Client: The target is Peptidase E from Bacteroidota: MSGFILSLIFCSLMHPVHISSLNIEYNDSRKAFIVSFKMNKEDLESAVQFKYNKIVKILENEDNNEADKWVNSYILDNFALIINDKDKTRNKLKFVSKSTDNESLWFIYEYKFNGKLKSVVVKNRILQDLYMDQVNLLIFTYREIQNAFKLRYNENVAEIDLKKVS

The starting nanobody, numbered sequentially like the target, is: EVQLVESGGGLVQPGGSLRLSCTASGMDVSTYPMGWYRQAPGNQRELAATIGVLGSTGYADSVKGRFTISRDKNTVYLQMNSLKPEDTAVYYCHLNKFGNVLDDREYWGQGTQVTVSS

In silico complex, binder last:
């Protein structure tokens, strides 16, 4: 039995994984949620091109604000953080930093919030306009509470009820 | 403004096939995800198949391997093979106009009945 043939078959059966991750963690000293996206760079370039008819290239050591501006627009069109039944995402989600690795882009935002947290709704359909099998992982952390979600094309909303904690 | 018109439903014996079609009018829909949902009596509407703008497809586990979604410009097709009685439902064409995540416009057809019975 040729192991070389089996290796080629396994390589051809490995599908690209369409996964993003989103970490939302409350920082008590800053009175803010830190909102961290990890997304595939090439997929984001394709999504920007498709949605806005703009060709962009995300570069690691680049201060190219054009690509980052379009990625930010794309995120804001496909993500919402609804705190206590109020959506202030566009007004309160403030860009902090970007970093990259070989295949991924990290976009980090801050969302200032000081008060009693009663409910959180997260909508995230990033890249689900391109890939019907895109899974957007979410980890939400508020003090001792941590929830994890897998957001899919037809189930891209996470609801977190915090009333019983207080 | 957008109208989705389904056709191709009907009565078929178990193991049979049907092809549904959905034609969109009122705008160019080639740049939006489209799909088919179904609703059996007493159940919630559920996703059966969807097709993205770049040809990416998704299927419910219950229909995978038996149903095939395809698209030609403003028309979406659902080829349904090896039909089972549990496939009996009203099938709705669906379009998701991806815009602002909080102000999306979803469009639905009127539905077409598929009945699988001996």
């Amino acid at each position: 039995m040729s192991g070389f043939i089996l290796s080629l078959i396994f390589c051809s059966l490995m599908h690209p994984v369409h996964i993003s991750s989103l970490n939302i963690e409350y920082n008590d000293s800053r009175k803010a949620f830190i909102v961290s996206f990890k997304m595939n760079k090439e997929d984001l370039e394709s999504a920007v091109q498709f949605k806005y008819n703009k060709i962009v290239k995300i570069l690691e050591n680049e201060d190219n604000n054009e690509a980052d501006k379009w990625v930010n627009s794309y995120i804001l069109d496909n993500f919402a953080l609804i705190i206590n039944d109020k959506d202030k995402t566009r007004n309160k989600l403030k860009f902090v930093s970007k970093s990259t690795d070989n295949e991924s882009l990290w976009f980090i935002y801050e969302y200032k919030f000081n008060g009693k947290l009663k409910s959180v709704v997260v909508k995230n359909r990033i890249l689900q306009d391109l890939y019907m099998d895109q899974v957007n992982l979410l980890i939400f952390t508020y003090r001792e509470i941590q929830n994890a979600f897998k957001l899919r094309y037809n189930e891209n909303v996470a609801e977190i009820d915090l009333k019983k904690v207080s | 403004e957008v109208q989705l018109v389904e056709s191709g439903g009907g009565l078929v014996q178990p193991g049979g096939s049907l092809r549904l079609s959905c034609t969109a009018s009122g705008m160019d829909v080639s740049t939006y995800p489209m799909g088919w949902y179904r609703q059996a009596p007493g159940n919630q509407r559920e996703l059966a198949a969807t097709i993205g703008v770049l040809g990416s497809t998704g299927y419910a586990d219950s229909v995978k391997g038996r149903f095939t979604i395809s698209r030609d410009k403003n028309t979406v097709y659902l080829q349904m093979n090896s039909l089972k009685p549990e496939d009996t439902a009203v099938y709705y064409c669906h379009l998701n106009k991806f815009g602002n995540v909080l102000d999306d416009r979803e469009y639905w057809g009127q539905g077409t009945q598929v009945t699988v019975s001996s």

Consultant: Every structure and binding effect discussed here is predicted, not measured.

Client: Imagine the nanobody with T50Y and G58T. How does its affinity compare?

Consultant: Predicted affinity is lower. In CDR2, T50 rests against the target's M132 and Y153, while G58 just grazes M132. The variant has no reliable pose. Tyrosine may crowd that patch, but neither edit is isolated. The start remains the working design.

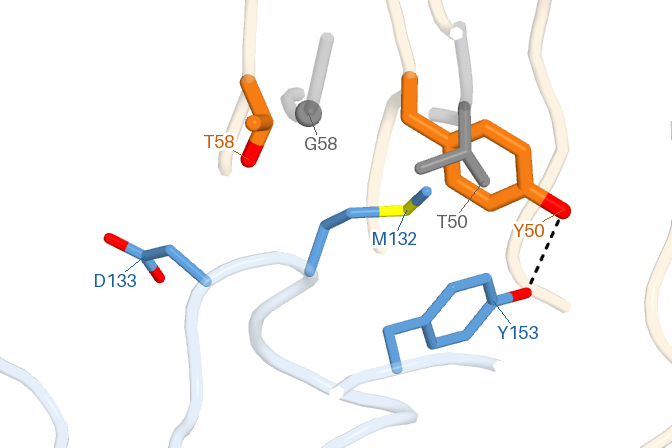
T50Y and G58T with target M132, D133 and Y153, showing old side chains in gray, new ones in orange and target residues in blue. Only one of the repeated predictions is pictured each time, with dashes for its possible hydrogen bonds; a bond that most other predictions lack is treated as absent in the text.

Client: Tell me whether L102Y gains or loses affinity.

Consultant: It gains predicted affinity. This CDR3 leucine lies against target D87 and K123. Tyrosine instead contacts A80, D87 and R90 and hydrogen-bonds to D87, so a ring with a polar tip seems to suit this charged patch. L102Y enters the working design.

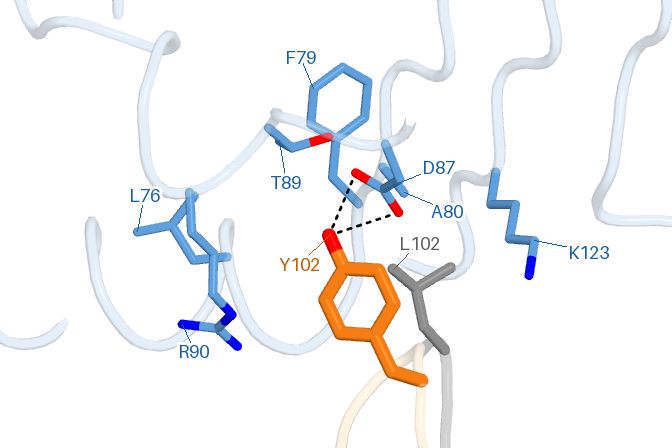
L102Y with target residues including A80, D87, R90 and K123.

Client: Should I prioritize L54R with Y102V?

Consultant: No, predicted binding falls. In CDR2, R54 keeps leucine's contacts with target F50 and L130, drops Y131 and hydrogen-bonds to S46. V102 hardly reaches target A80 and D87 and loses the D87 hydrogen bond. That loss plausibly outweighs new backbone bonds elsewhere, though the edits come together. Neither is kept from this step.

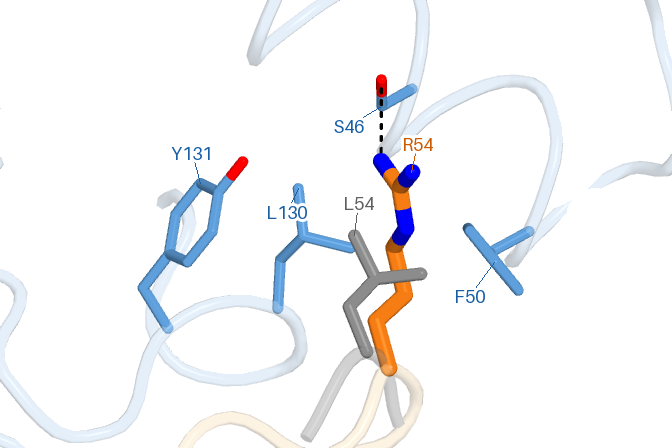
L54R with target S46, F50, L130 and Y131.

Client: Is Y102R an improvement or a regression?

Consultant: A large predicted regression, so Y102 stays. The variant cannot be placed with confidence. Arginine might pair with target D87, but it removes the ring and brings positive charge toward target R90, which may repel it.

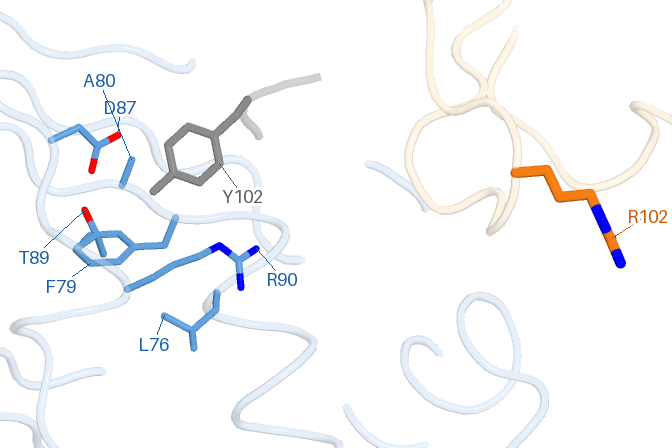
Y102R laid onto the earlier design's pose, near target A80, D87 and R90.

Client: Suppose only P33E changes. How does affinity compare?

Consultant: It is predicted to be much lower. P33 in CDR1 nestles against target D129, M132 and Y153. No dependable pose emerges for glutamate, whose charge is probably unwelcome beside D129. P33 stays.

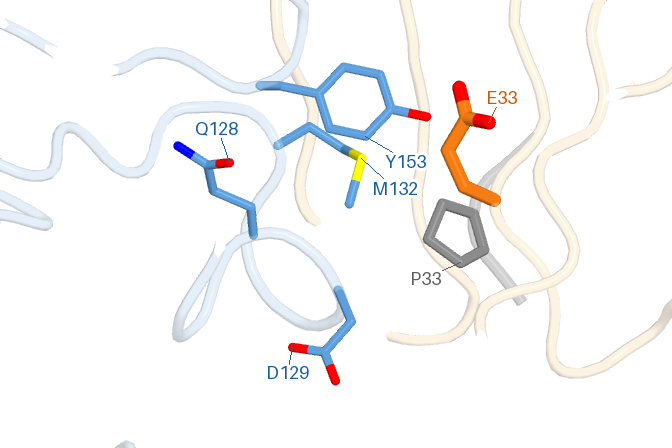
P33E with target Q128, D129, M132 and Y153.

Client: Does I51L with N100H gain or lose affinity?

Consultant: It loses heavily in the prediction. The binder's I51 only brushes target M132, and its N100 leans on target D77. Without a trustworthy pose for the variant, the contacts cannot explain the drop. Both edits are discarded.

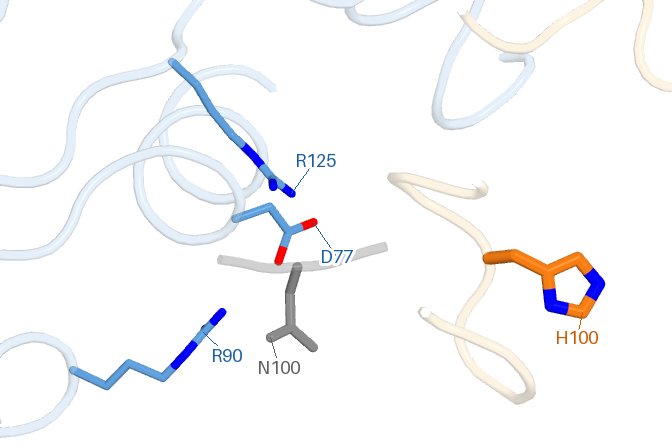
N100H laid onto the earlier design's pose, with target D77, R90 and R125.

Client: Does F98Y with G99K deserve priority?

Consultant: Yes, predicted binding rises. F98 in CDR3 lies against target R125, Q128, D129 and Y153. Y98 keeps R125 and hydrogen-bonds to target N78 and the D77 backbone, as its added hydroxyl would allow. K99 retains glycine's backbone bond to target K51. The binder's N96 also gains hydrogen bonds to target R125 and Y153, while some CDR1 and CDR2 packing disappears. The new polar network may explain the gain, and both edits carry forward with shared credit.

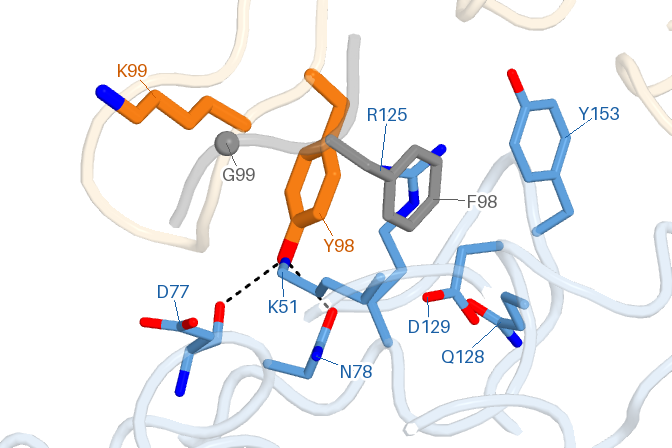
F98Y and G99K with target residues including K51, D77, N78 and R125.

Client: Is T50I with G52R an improvement or a regression?

Consultant: A severe predicted regression. The binder's T50 sits on target M132 and Y153, with its G52 skimming M132. The variant finds no convincing pose. As in the first step, added bulk may not fit here, though either edit could be responsible. Neither is kept.

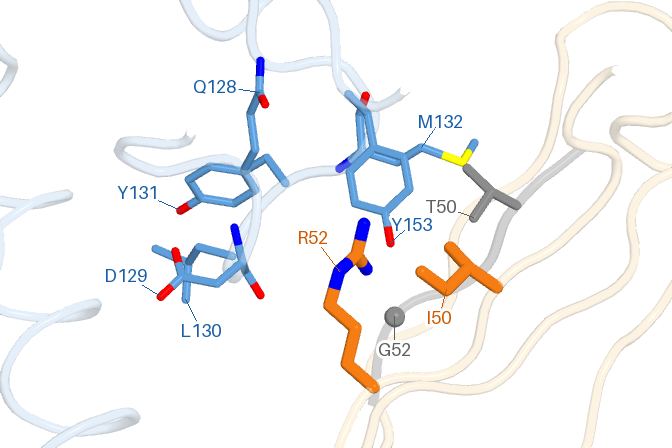
G52R and T50I with target residues including D129, M132 and Y153.

Client: Picture the working design with just N96F. How does affinity compare?

Consultant: Expected affinity is far lower. N96 in CDR3 hydrogen-bonds to target R125 and Y153, which a phenylalanine side chain cannot do. That is a likely cause, though the variant's placement is uncertain. N96 stays.

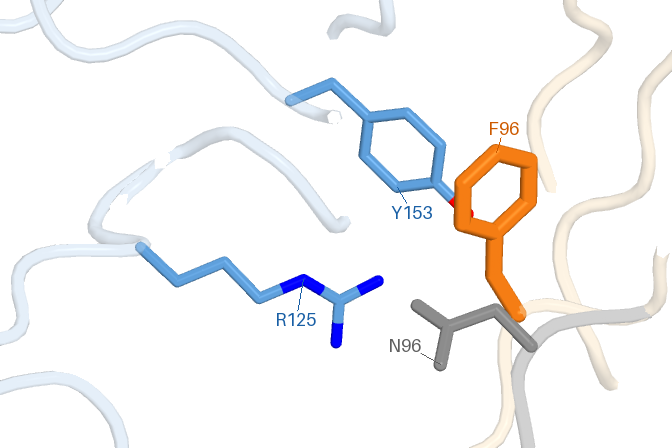
N96F laid onto the earlier design's pose, with target R125 and Y153.

Client: Tell me whether T31P with L54R gains or loses affinity.

Consultant: It gains, as modelled. Binder position 31 has no lasting target contact either way, and R54 lies on target F50 just as leucine does, so the contacts don't explain the gain. Both edits join the working design. L54R's presence here suggests Y102V is the liability in their earlier pairing, though the background differs.

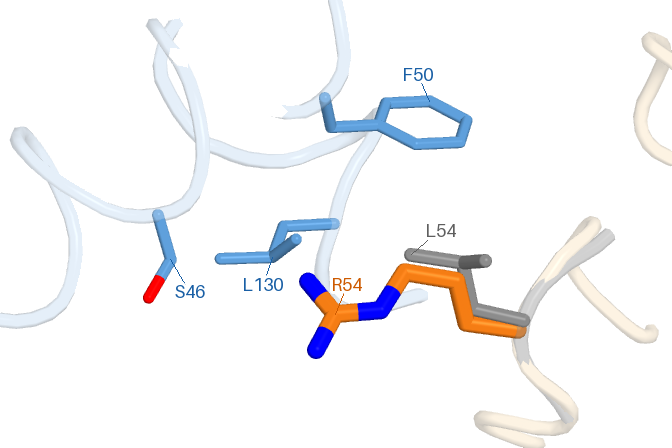
L54R with target S46, F50 and L130.

Client: Should I prioritize N96F with D104E?

Consultant: No, binding is predicted to fall. F96 touches target R125 and Y153 but gives up asparagine's hydrogen bonds to them. E104 forms a salt bridge with R125, where the binder's D104 has no stable contact in this working design. That apparently fails to compensate, and both edits are dropped.

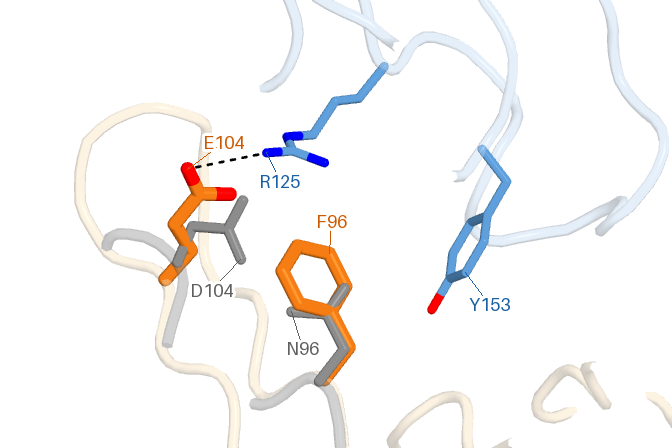
N96F and D104E with target R125 and Y153.

Client: Is Y98E with Y102D an improvement or a regression?

Consultant: A large regression in predicted binding. E98 forms a salt bridge with target R125 but loses tyrosine's hydrogen bonds to D77 and N78, and the binder's N96 lets go of R125. D102 pairs with target R90 but puts negative charge beside D87, tyrosine's hydrogen-bond partner. Salt bridges seem poor substitutes where the target mixes both charges. Both tyrosines stay.

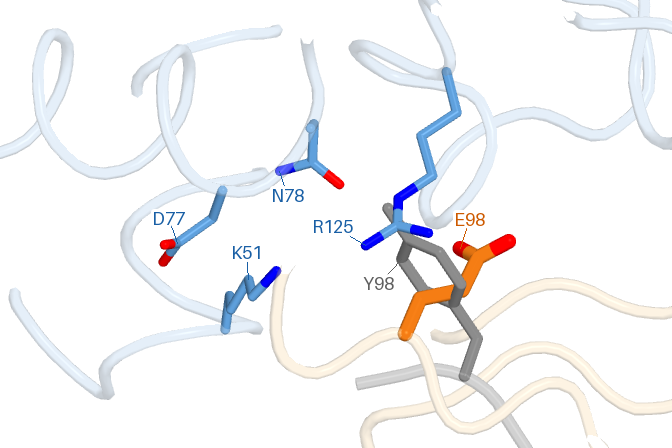
Y98E with target K51, D77, N78 and R125.

Client: Imagine R54L together with N96L. How does affinity compare?

Consultant: Computed affinity is much lower. L54 keeps target F50 and adds L130. L96 touches target Y153 but loses the hydrogen bonds to it and R125, while the binder's Y98 loses its bond to the target's D77 backbone. This fits a need for hydrogen bonding at 96, though R54L may contribute. Neither edit is kept.

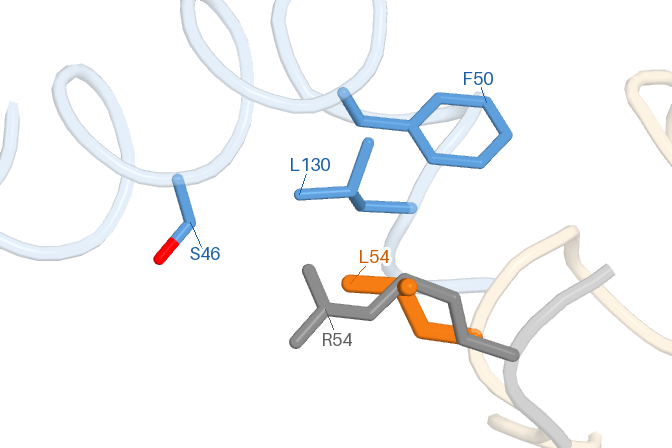
R54L with target S46, F50 and L130.

Client: Does V53P gain or lose affinity?

Consultant: It gains predicted affinity. V53 rests on target F50, whereas proline makes no persistent target contact, so contacts don't account for this. Proline may hold CDR2 in a useful shape by restricting its backbone. V53P carries forward.

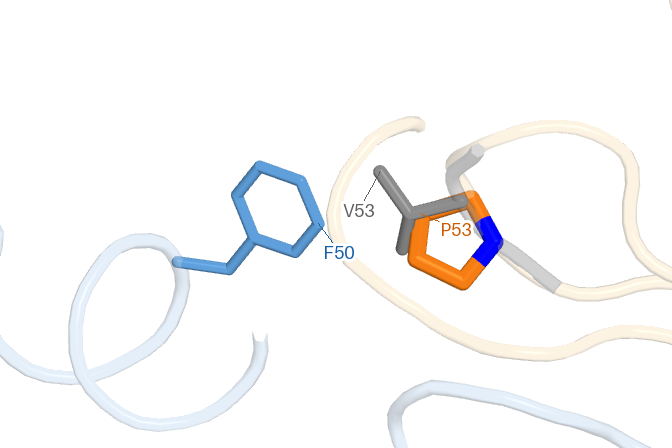
V53P with target F50.

Client: Should G58N with D104T be a priority?

Consultant: No, predicted binding falls sharply. N58 reaches target M132 and D133, where glycine scarcely meets M132. But the binder's D104 now has a salt bridge to target R125, which T104 loses, and N96's hydrogen bond to R125 goes too. Releasing R125 is a plausible cause, as is bulk at 58. Both edits are set aside.

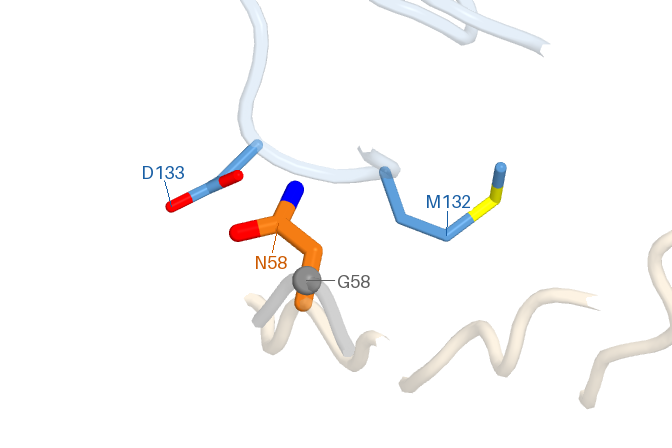
G58N with target M132 and D133.

Client: Is Y98R an improvement or a regression?

Consultant: A large predicted regression, with no credible pose. Y98 hydrogen-bonds to target N78 and the D77 backbone while lying against R125. Arginine would probably disrupt those bonds and set like charges together. Y98 stays.

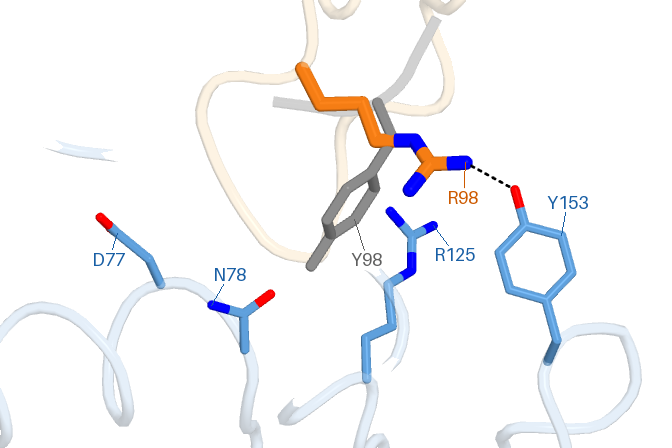
Y98R with target D77, N78, R125 and Y153.

Client: Which design comes out best overall?

Consultant: The one carrying T31P, V53P, L54R, F98Y, G99K and L102Y. It is predicted to bind far better than the start, with a confidently modelled interface: EVQLVESGGGLVQPGGSLRLSCTASGMDVSPYPMGWYRQAPGNQRELAATIGPRGSTGYADSVKGRFTISRDKNTVYLQMNSLKPEDTAVYYCHLNKYKNVYDDREYWGQGTQVTVSS

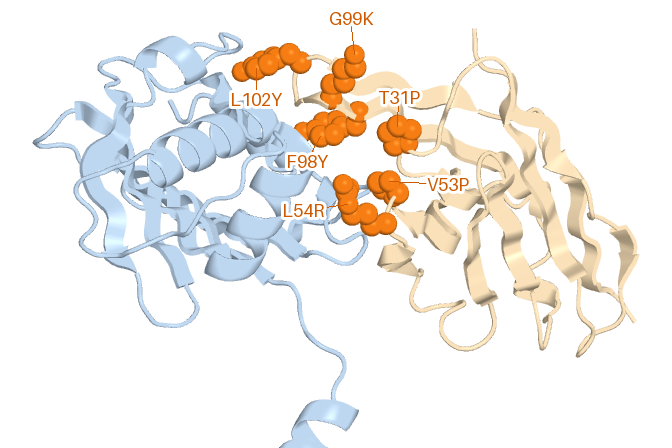
The final complex, with the target pale blue, the binder pale orange and side chains that differ from the start as orange spheres.

Client: What does this target want from a binder?

Consultant: The predictions favor neutral hydrogen-bonding side chains in CDR3: asparagine at 96 for target R125 and Y153, tyrosine at 98 for target D77 and N78, and tyrosine at 102 for target D87 and R90. The binder's D104 adds a salt bridge to R125, while its K99 and V101 use their backbones to bond to target K51 and D77, respectively.

Around target M132 and Y153, they favor keeping the binder's compact P33, T50, G52 and G58. The binder's R54 covers target F50, and prolines at 31 and 53 accompany predicted gains without steady contacts. Its L47 and S56 also touch the target but are never varied.

They disfavor hydrophobic replacements at 96, charges at 33, 98 or 102, and extra bulk near target M132, though several of these lessons rest on paired edits. Here, a new salt bridge does not appear to repay the loss of well-placed hydrogen bonds.